Fitting a nanobody to ATP synthase subunit delta

A helical surface that mixes greasy and charged side chains poses a chemical problem: a binder must cover the former without stranding the latter away from water. The target here is ATP synthase subunit delta from a marine sediment metagenome, possibly just one domain of it, and the binder is a nanobody. All structures and outcomes are computed, and none has been checked by experiment.

Target sequence: MEKQKIIEDVFDKALEIILKLNVKEYHNFIKKLILDNIEIGDETIFIGSSDQRKISESFIEDINKELKSKGEKGVLKLSVSYLPIKGGVVIGYGKIRKNISLELLLKNVREESEMQISKDLFN

Starting nanobody: QVQLQESGGGLVQPGGSLRLSCAASGSISDINIMGWYRQAPGKQRELVAAISPDGSTLYADSVKGRFTISRDNAKNTVYLQMNSLKPEDTAVYYCTALRIADFPFYWGQGTQVTVSS

The predicted pose of the binder on its target:
């Protein structure tokens, strides 16, 4: 299908909105990403260097407290190593990594919306 | 879950105007982009306008100067004012939303706009 320029501009705007979030809003966004994508509660959380000042060990410990209050393991760790991502997180457990970076999330949403456009043509 | 309900479509003569409304309800995030797609018979769906929470807007070239998108964040409602309507604007118009908190793309049921003499 032909890609419409305005659609590209919309997803560029979505990225801009996320990157302009204040610290509280970004924390809520990242917390939701972590909680929706962990399975065990002892995973390692990786961030990009651009988030070094926004995402701290105390933020991760607040999530651990919430997990423990739900009966979960609640021993997530913040990696000391940074990954080359603009935002979001990567979640690691052993050798497995789940990429929840902003770049990949927006790419996936864009692809899903383009598939919905194709699906509707068959009505 | 987000639900989108469009209204305001109808039959209008060329040069006329219509105002579409779309109310969003359900699990509304504080951060979303809302917009309008249209699909004419036998054509691909076309995004015609979008608006972000801060009020910034985007328009397809085919509607610039004739259509105006706006939103009321307190009511979670987006509007499309369509002026100087032409027969090529005839389509089903779908409200859409991108909810950034969990990244689904939501669609309404669509409302028919028909521009003919």
């Amino acid at each position: 299908m032909e890609k419409q320029k305005i659609i590209e501009d919309v997803f560029d705007k979505a990225l801009e909105i996320i990157l302009k979030l204040n610290v509280k809003e970004y924390h809520n966004f990242i917390k939701k990403l972590i909680l929706d994508n962990i399975e065990i509660g002892d995973e390692t959380i990786f961030i990009g260097s651009s988030d070094q000042r926004k995402i701290s060990e105390s933020f991760i410990e607040d999530i651990n407290k919430e997990l423990k209050s739900k009966g979960e393991k609640g021993v997530l760790k913040l990696s000391v190593s940074y990954l080359p991502i603009k935002g979001g997180v990567v979640i690691g457990y052993g050798k497995i990594r789940k990429n929840i970076s902003l770049e990949l999330l927006l790419k996936n949403v864009r692809e899903e919306s383009e598939m919905q456009i194709s699906k509707d043509l068959f009505n | 879950q987000v639900q989108l309900q469009e209204s305001g479509g109808g039959l209008v003569q060329p040069g006329g105007s219509l105002r579409l409304s779309c109310a969003a309800s359900g699990s509304i995030s504080d951060i979303n982009i809302m917009g309008w797609y249209r699909q004419a018979p036998g054509k691909q769906r076309e995004l015609v306008a979008a608006i972000s929470p801060d009020g910034s807007t985007l328009y397809a070239d085919s509607v610039k100067g004739r259509f105006t998108i706006s939103r009321d964040n307190a009511k979670n409602t987006v509007y499309l004012q369509m002026n100087s309507l032409k027969p090529e604007d005839t389509a089903v118009y779908y409200c859409t939303a991108l909810r950034i908190a969990d990244f689904p793309f939501y669609w309404g049921q669509g409302t028919q706009v028909t521009v003919s003499s």

Numbering is sequential along each chain, not by an antibody scheme. Mutations are always in the nanobody, whose binding loops are CDR1, CDR2 and CDR3. Each trial builds on, and is compared with, the best design so far.

1. Problem: What do L58→K and Y59→W in CDR2 do alongside L98→I in CDR3? Solution: The variant is a poorer predicted binder. Beforehand, L58 lies against target I6, D9 and V10, Y59 grazes target I6, and L98 meets target F11. The variant cannot be placed reliably, so disturbed hydrophobic packing is only a guess.

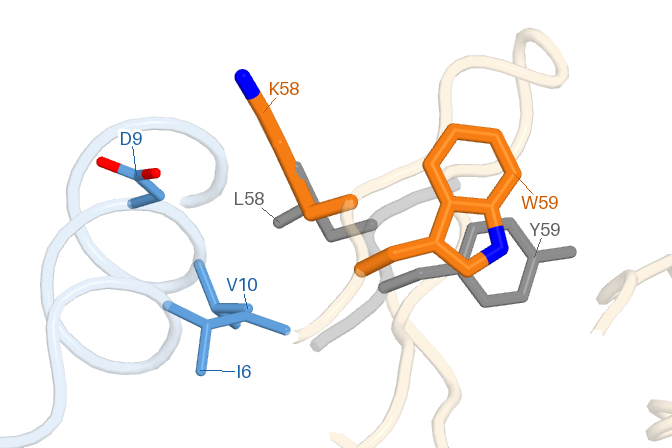
L58→K and Y59→W near target I6, D9 and V10, with old side chains gray, new ones orange and target residues blue. Here and below, any dashes link polar atoms that lie close in one sampled model; a bond that most other predictions lack is treated as absent in the text.

2. Problem: How do A101→R, P104→K and F105→L in CDR3 fare? Solution: They give a better predicted binder, and all are kept. R101 only brushes target F29, as alanine did, position 104 still has no lasting contact, and the nanobody's L105 inherits the contact with target S113. These contacts do not explain the gain.

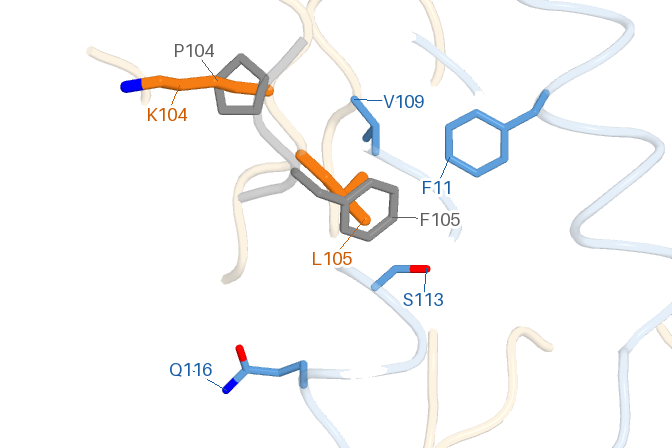
F105→L and P104→K with target F11, V109, S113 and Q116.

3. Problem: What follows from A50→I and Y59→V in CDR2 with F103→L in CDR3? Solution: The result is a poorer predicted binder. I50 presses more closely on target V10, but V59 loses touch, and L103 retains target I18, L105 and L106 while missing F29. The nanobody also loses I33's contact with target V10, L47's with target I7, and D54's salt bridge to target K13.

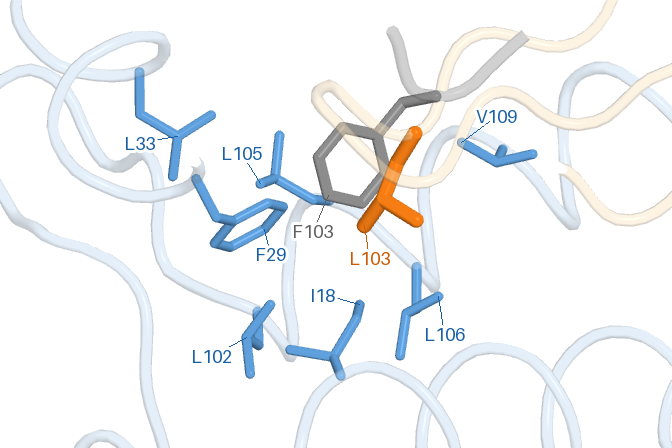
F103→L among target I18, F29, L105 and L106.

4. Problem: What if I33→L in CDR1 joins L98→A and F103→L in CDR3? Solution: This is a far poorer predicted binder. No dependable arrangement emerges. I33 had covered target V10, K13, A14 and I17, so reshaping it while shrinking two other hydrophobic contacts plausibly removes too much support.

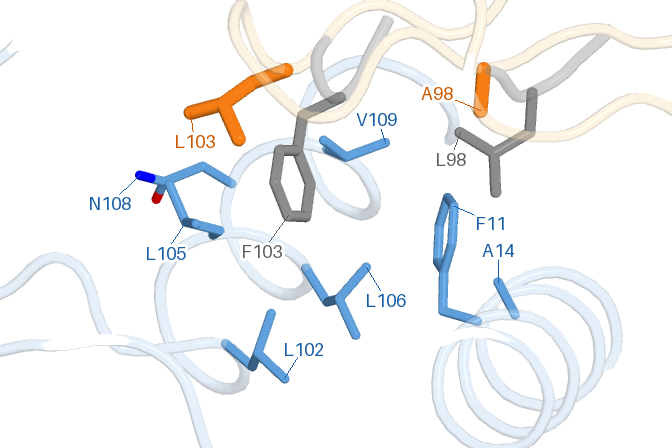
F103→L and L98→A with target F11, A14, L105 and L106.

5. Problem: What does I100→V in CDR3 do alone? Solution: It makes a better predicted binder and is carried forward. Valine, one carbon smaller, keeps target A14 and I18 but releases I17, while the nanobody's R101 gains a salt bridge to target E25. The trimmed side chain may let the loop settle more comfortably.

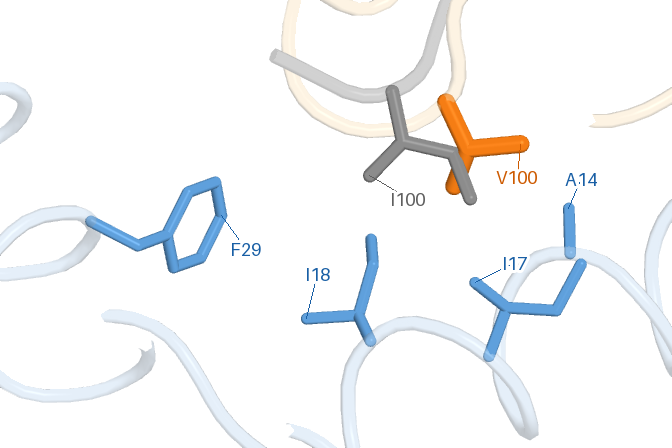
I100→V beside target A14, I17 and I18.

6. Problem: How does L58→M in CDR2 combine with L98→G and R101→I in CDR3? Solution: A much poorer predicted binder results. M58 preserves leucine's contacts, but G98 has no side chain to reach target F11, and I101 swaps the bridge to target E25 for packing on F29. Glycine may also loosen the loop, whose L105 leaves target S113.

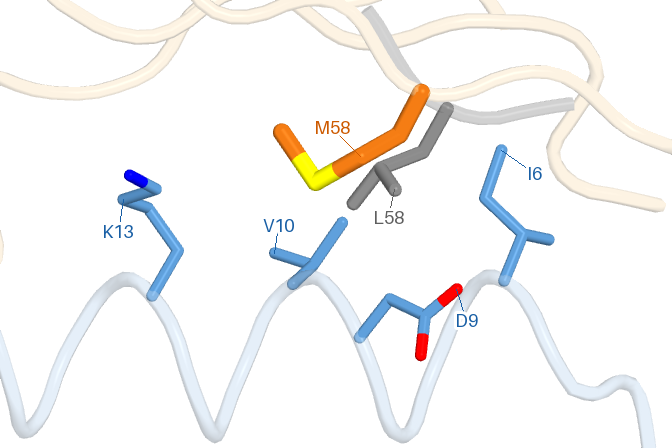
L58→M near target I6, D9, V10 and K13.

7. Problem: What comes of S56→R in CDR2 with L98→I and F103→K in CDR3? Solution: The variant is a far poorer predicted binder. Its position on the target is uncertain. Lysine would put a charge where F103 sat among hydrophobic target residues, and R56 might repel target K13, which serine merely skimmed.

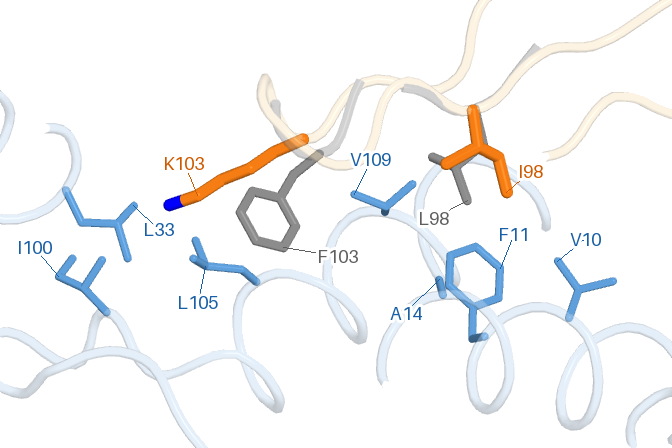
F103→K and L98→I laid onto the earlier design's pose, with target F11, A14, L105 and V109.

8. Problem: What do N32→M in CDR1, L58→N in CDR2 and L98→W in CDR3 yield? Solution: They yield a poorer predicted binder. M32 adds target A14 to I17, N58 drops target D9, and W98 spreads from target F11 to A14, L106 and V109. However, R101's bridge to target E25 disappears. Touching more residues need not mean fitting better.

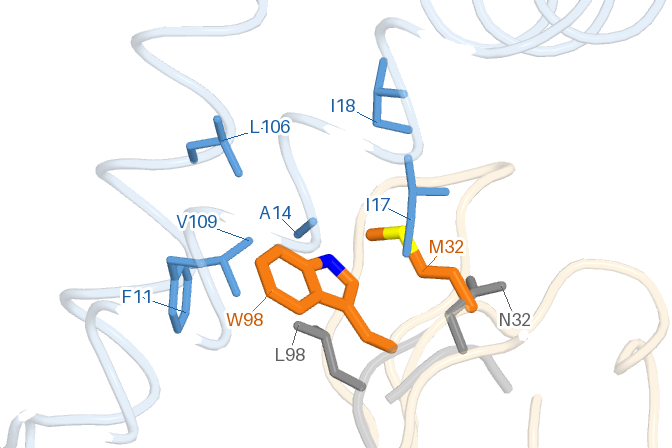
L98→W and N32→M with target F11, A14, I17, L106 and V109.

9. Problem: How do P53→M in CDR2 and L98→F in CDR3 fare? Solution: The pair makes a far poorer predicted binder. M53 loses proline's contact with target I17, and F98 leaves target F11 for A14, L106 and V109. The ring may crowd CDR3, since V100 loses target A14 and R101 loses its salt bridge.

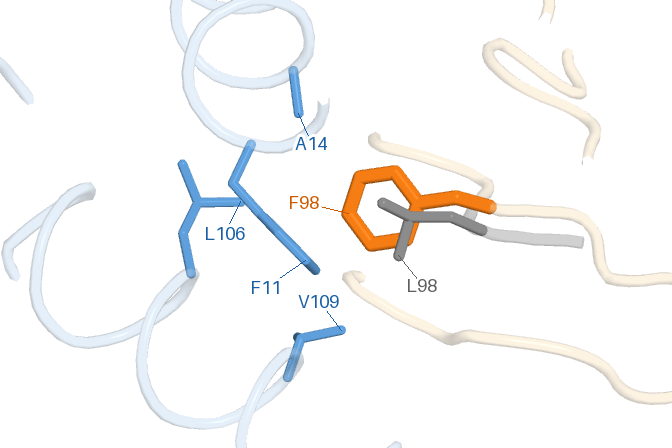
L98→F among target F11, A14, L106 and V109.

10. Problem: What happens with N32→D in CDR1 and D54→E and Y59→M in CDR2? Solution: This design is a much poorer predicted binder. Yet D32 still meets target I17, E54 still pairs with target K13, and M59 still grazes target I6. Only S52's contact with that lysine goes, leaving so large a drop unexplained.

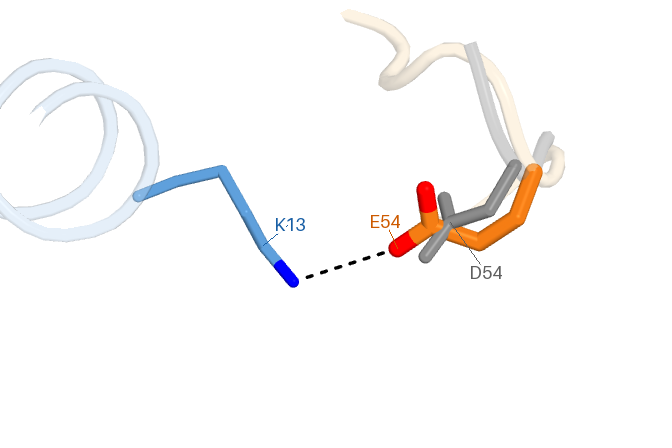
D54→E beside target K13.

11. Problem: What about I33→E in CDR1, D54→Q in CDR2 and V100→F in CDR3? Solution: Together they give a far poorer predicted binder. No convincing complex is found. Possible causes are a charge on I33's largely hydrophobic patch, loss of the acid facing target K13, and a bulky ring against target A14 and I18.

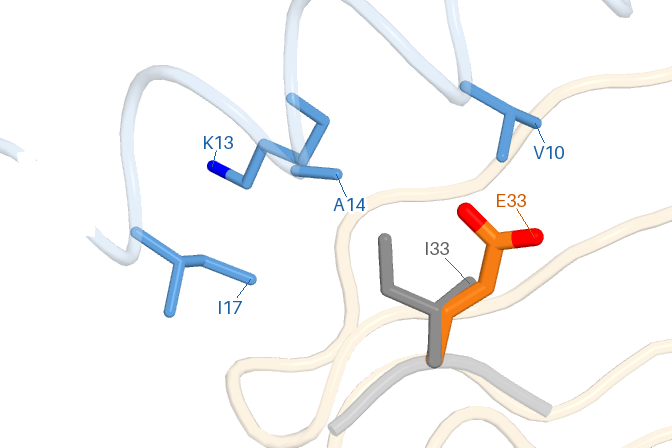
I33→E laid onto the earlier design's pose, with target V10, K13, A14 and I17.

12. Problem: What is the effect of I33→K in CDR1, S56→W in CDR2 and R101→K in CDR3? Solution: The outcome is a far poorer predicted binder. The placement is unreliable, but K33 would bring like charge toward target K13 and suit target V10 and I17 badly. Bulk at 56 or a changed partner for target E25 could contribute.

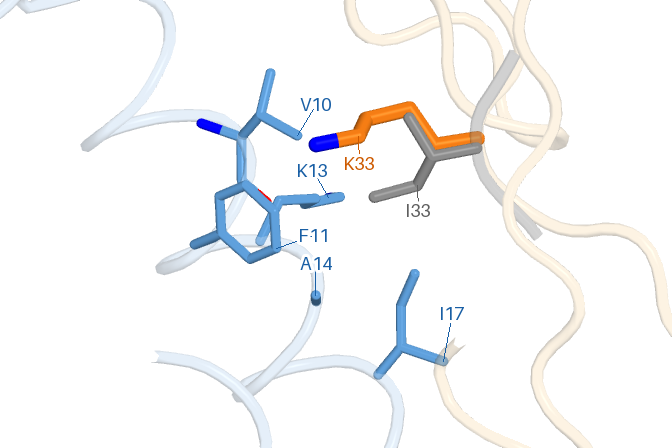
I33→K laid onto the earlier design's pose, with target V10, K13, A14 and I17.

13. Problem: How does D30→S in CDR1 work with S52→Y and L58→N in CDR2? Solution: The variant is a better predicted binder, and all three stay. Y52 reaches target V10 as well as K13, while N58 gives up target V10, keeps I6 and hydrogen-bonds to D9. Position 30 remains out of contact. Because N58 also appears in the poorer trial 8, it may depend on tyrosine covering the valine.

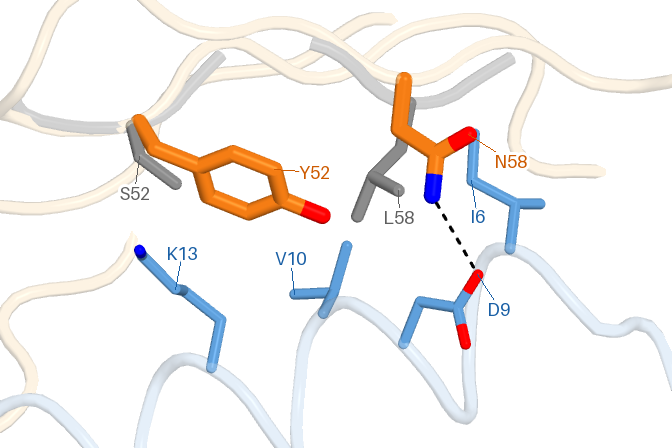
L58→N and S52→Y with target I6, D9, V10 and K13.

14. Problem: What do N32→D in CDR1 and R99→V in CDR3 bring? Solution: They bring a better predicted binder and are retained. D32 rests on target I17 as asparagine did, and neither residue at 99 engages the target. Framework Y37 gains target S113 while R101 loses its bridge to target E25. The benefit is probably indirect, and that bridge appears dispensable.

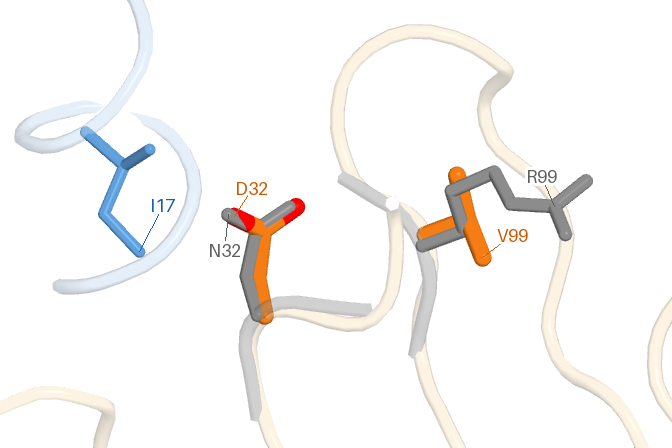
N32→D and R99→V, with target I17.

15. Problem: How do D32→W in CDR1 and R101→F and F103→L in CDR3 fare? Solution: A poorer predicted binder emerges. F101 extends from target F29 to L21 and N28, but W32 leaves target I17, and L103 loses target I18 and L102. Extra packing at the edge seems not to repay these losses.

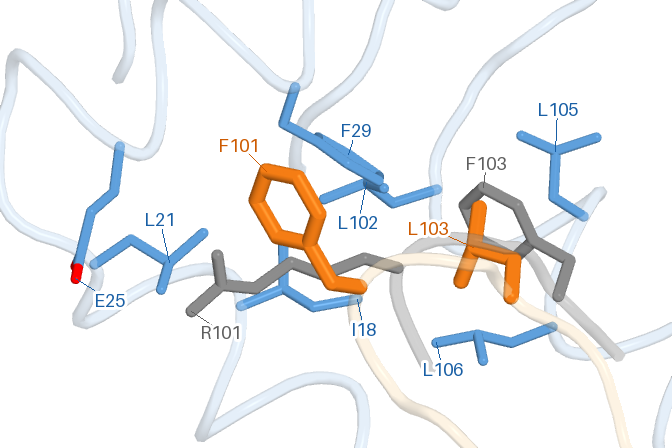
F103→L and R101→F with target I18, L21, F29 and L102.

16. Problem: What follows from Y52→E and N58→Y in CDR2 with F103→W in CDR3? Solution: The design is a far poorer predicted binder. E52 bridges to target K13 but abandons V10, and Y58 packs on target I6, D9 and V10 without the hydrogen bond. W103 keeps phenylalanine's partners. I33 loses target A14 and P53 loses target I17, suggesting a looser fit along that helix.

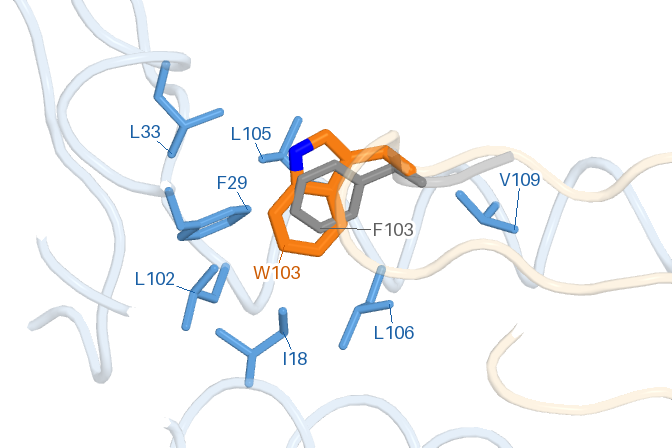
F103→W among target I18, F29, L102, L105 and L106.

17. Problem: What does I33→E in CDR1 do with D102→M and F103→A in CDR3? Solution: It is a poorer predicted binder. E33 retains only target V10, A103 only target L105, and the previously uninvolved position 102 just reaches target D36. The nanobody shifts and finds new hydrogen bonds, which apparently cannot replace the lost hydrophobic packing.

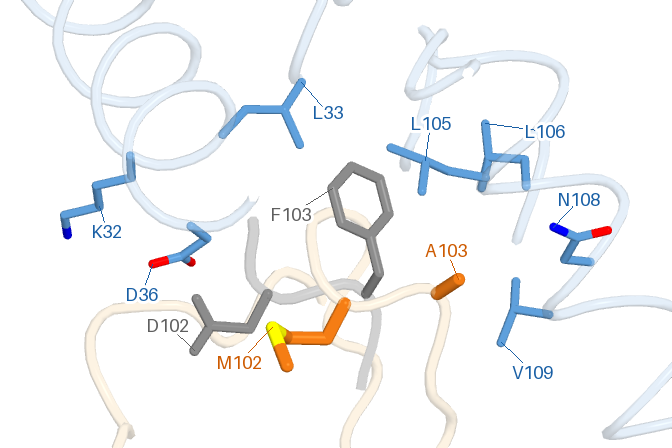
F103→A and D102→M with target K32, L33, D36 and L105.

18. Problem: How do V100→D, F103→Y and K104→I in CDR3 fare? Solution: They produce a far poorer predicted binder. No trustworthy binding geometry appears. Aspartate and tyrosine's hydroxyl would both bring polar groups onto hydrophobic target surface around I18, whereas K104 had only skimmed target V109.

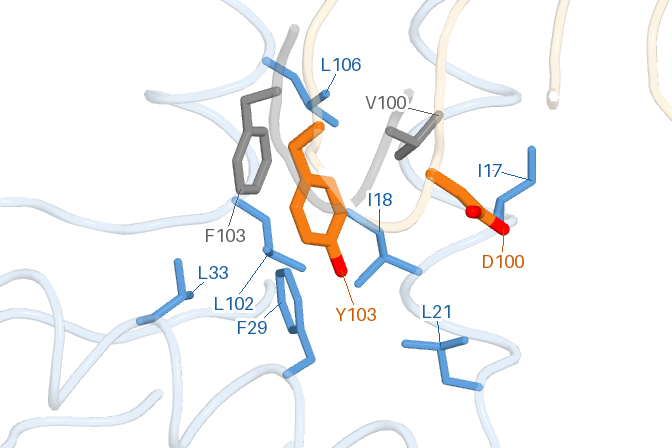
F103→Y and V100→D laid onto the earlier design's pose, with target I17, I18, F29 and L102.

The best design overall comes from trial 14 and also carries the mutations of trials 2, 5 and 13. It is a far better predicted binder than the start, with a confidently modelled interface.

Final nanobody: QVQLQESGGGLVQPGGSLRLSCAASGSISSIDIMGWYRQAPGKQRELVAAIYPDGSTNYADSVKGRFTISRDNAKNTVYLQMNSLKPEDTAVYYCTALVVRDFKLYWGQGTQVTVSS

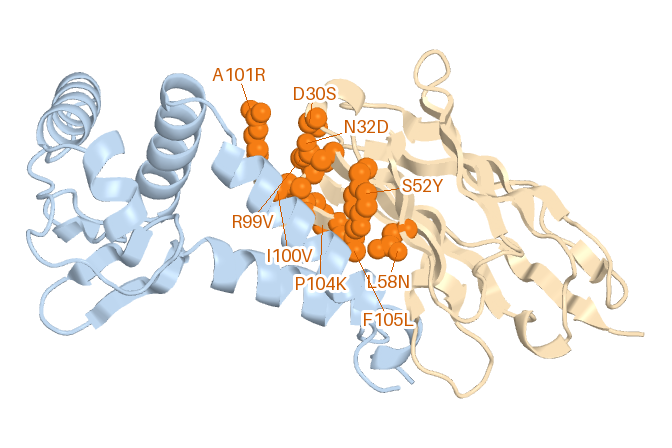
The final complex, with the target pale blue, the nanobody pale orange and side chains that differ from the start as orange spheres.

For this target, the predictions favor closely sized hydrophobic side chains at the centre: the nanobody's I33 over target V10, A14 and I17, L98 on target F11, V100 on target A14 and I18, and F103 among target I18, F29, L102, L105 and L106. Only the valine is tested alone, so the rest is inferred from combined mutations.

Around that core, they favor Y52 covering target V10 and K13, P53 on target I17, and a polar N58 bonding to target D9. The framework contributes too, with L47 against target I6, I7 and V10, and Y37 and W107 at target S113. They weigh against charges at nanobody positions 33, 100 and 103, replacing L98 or F103 with anything tried here, and adding a salt bridge or extra bulk at the expense of existing packing.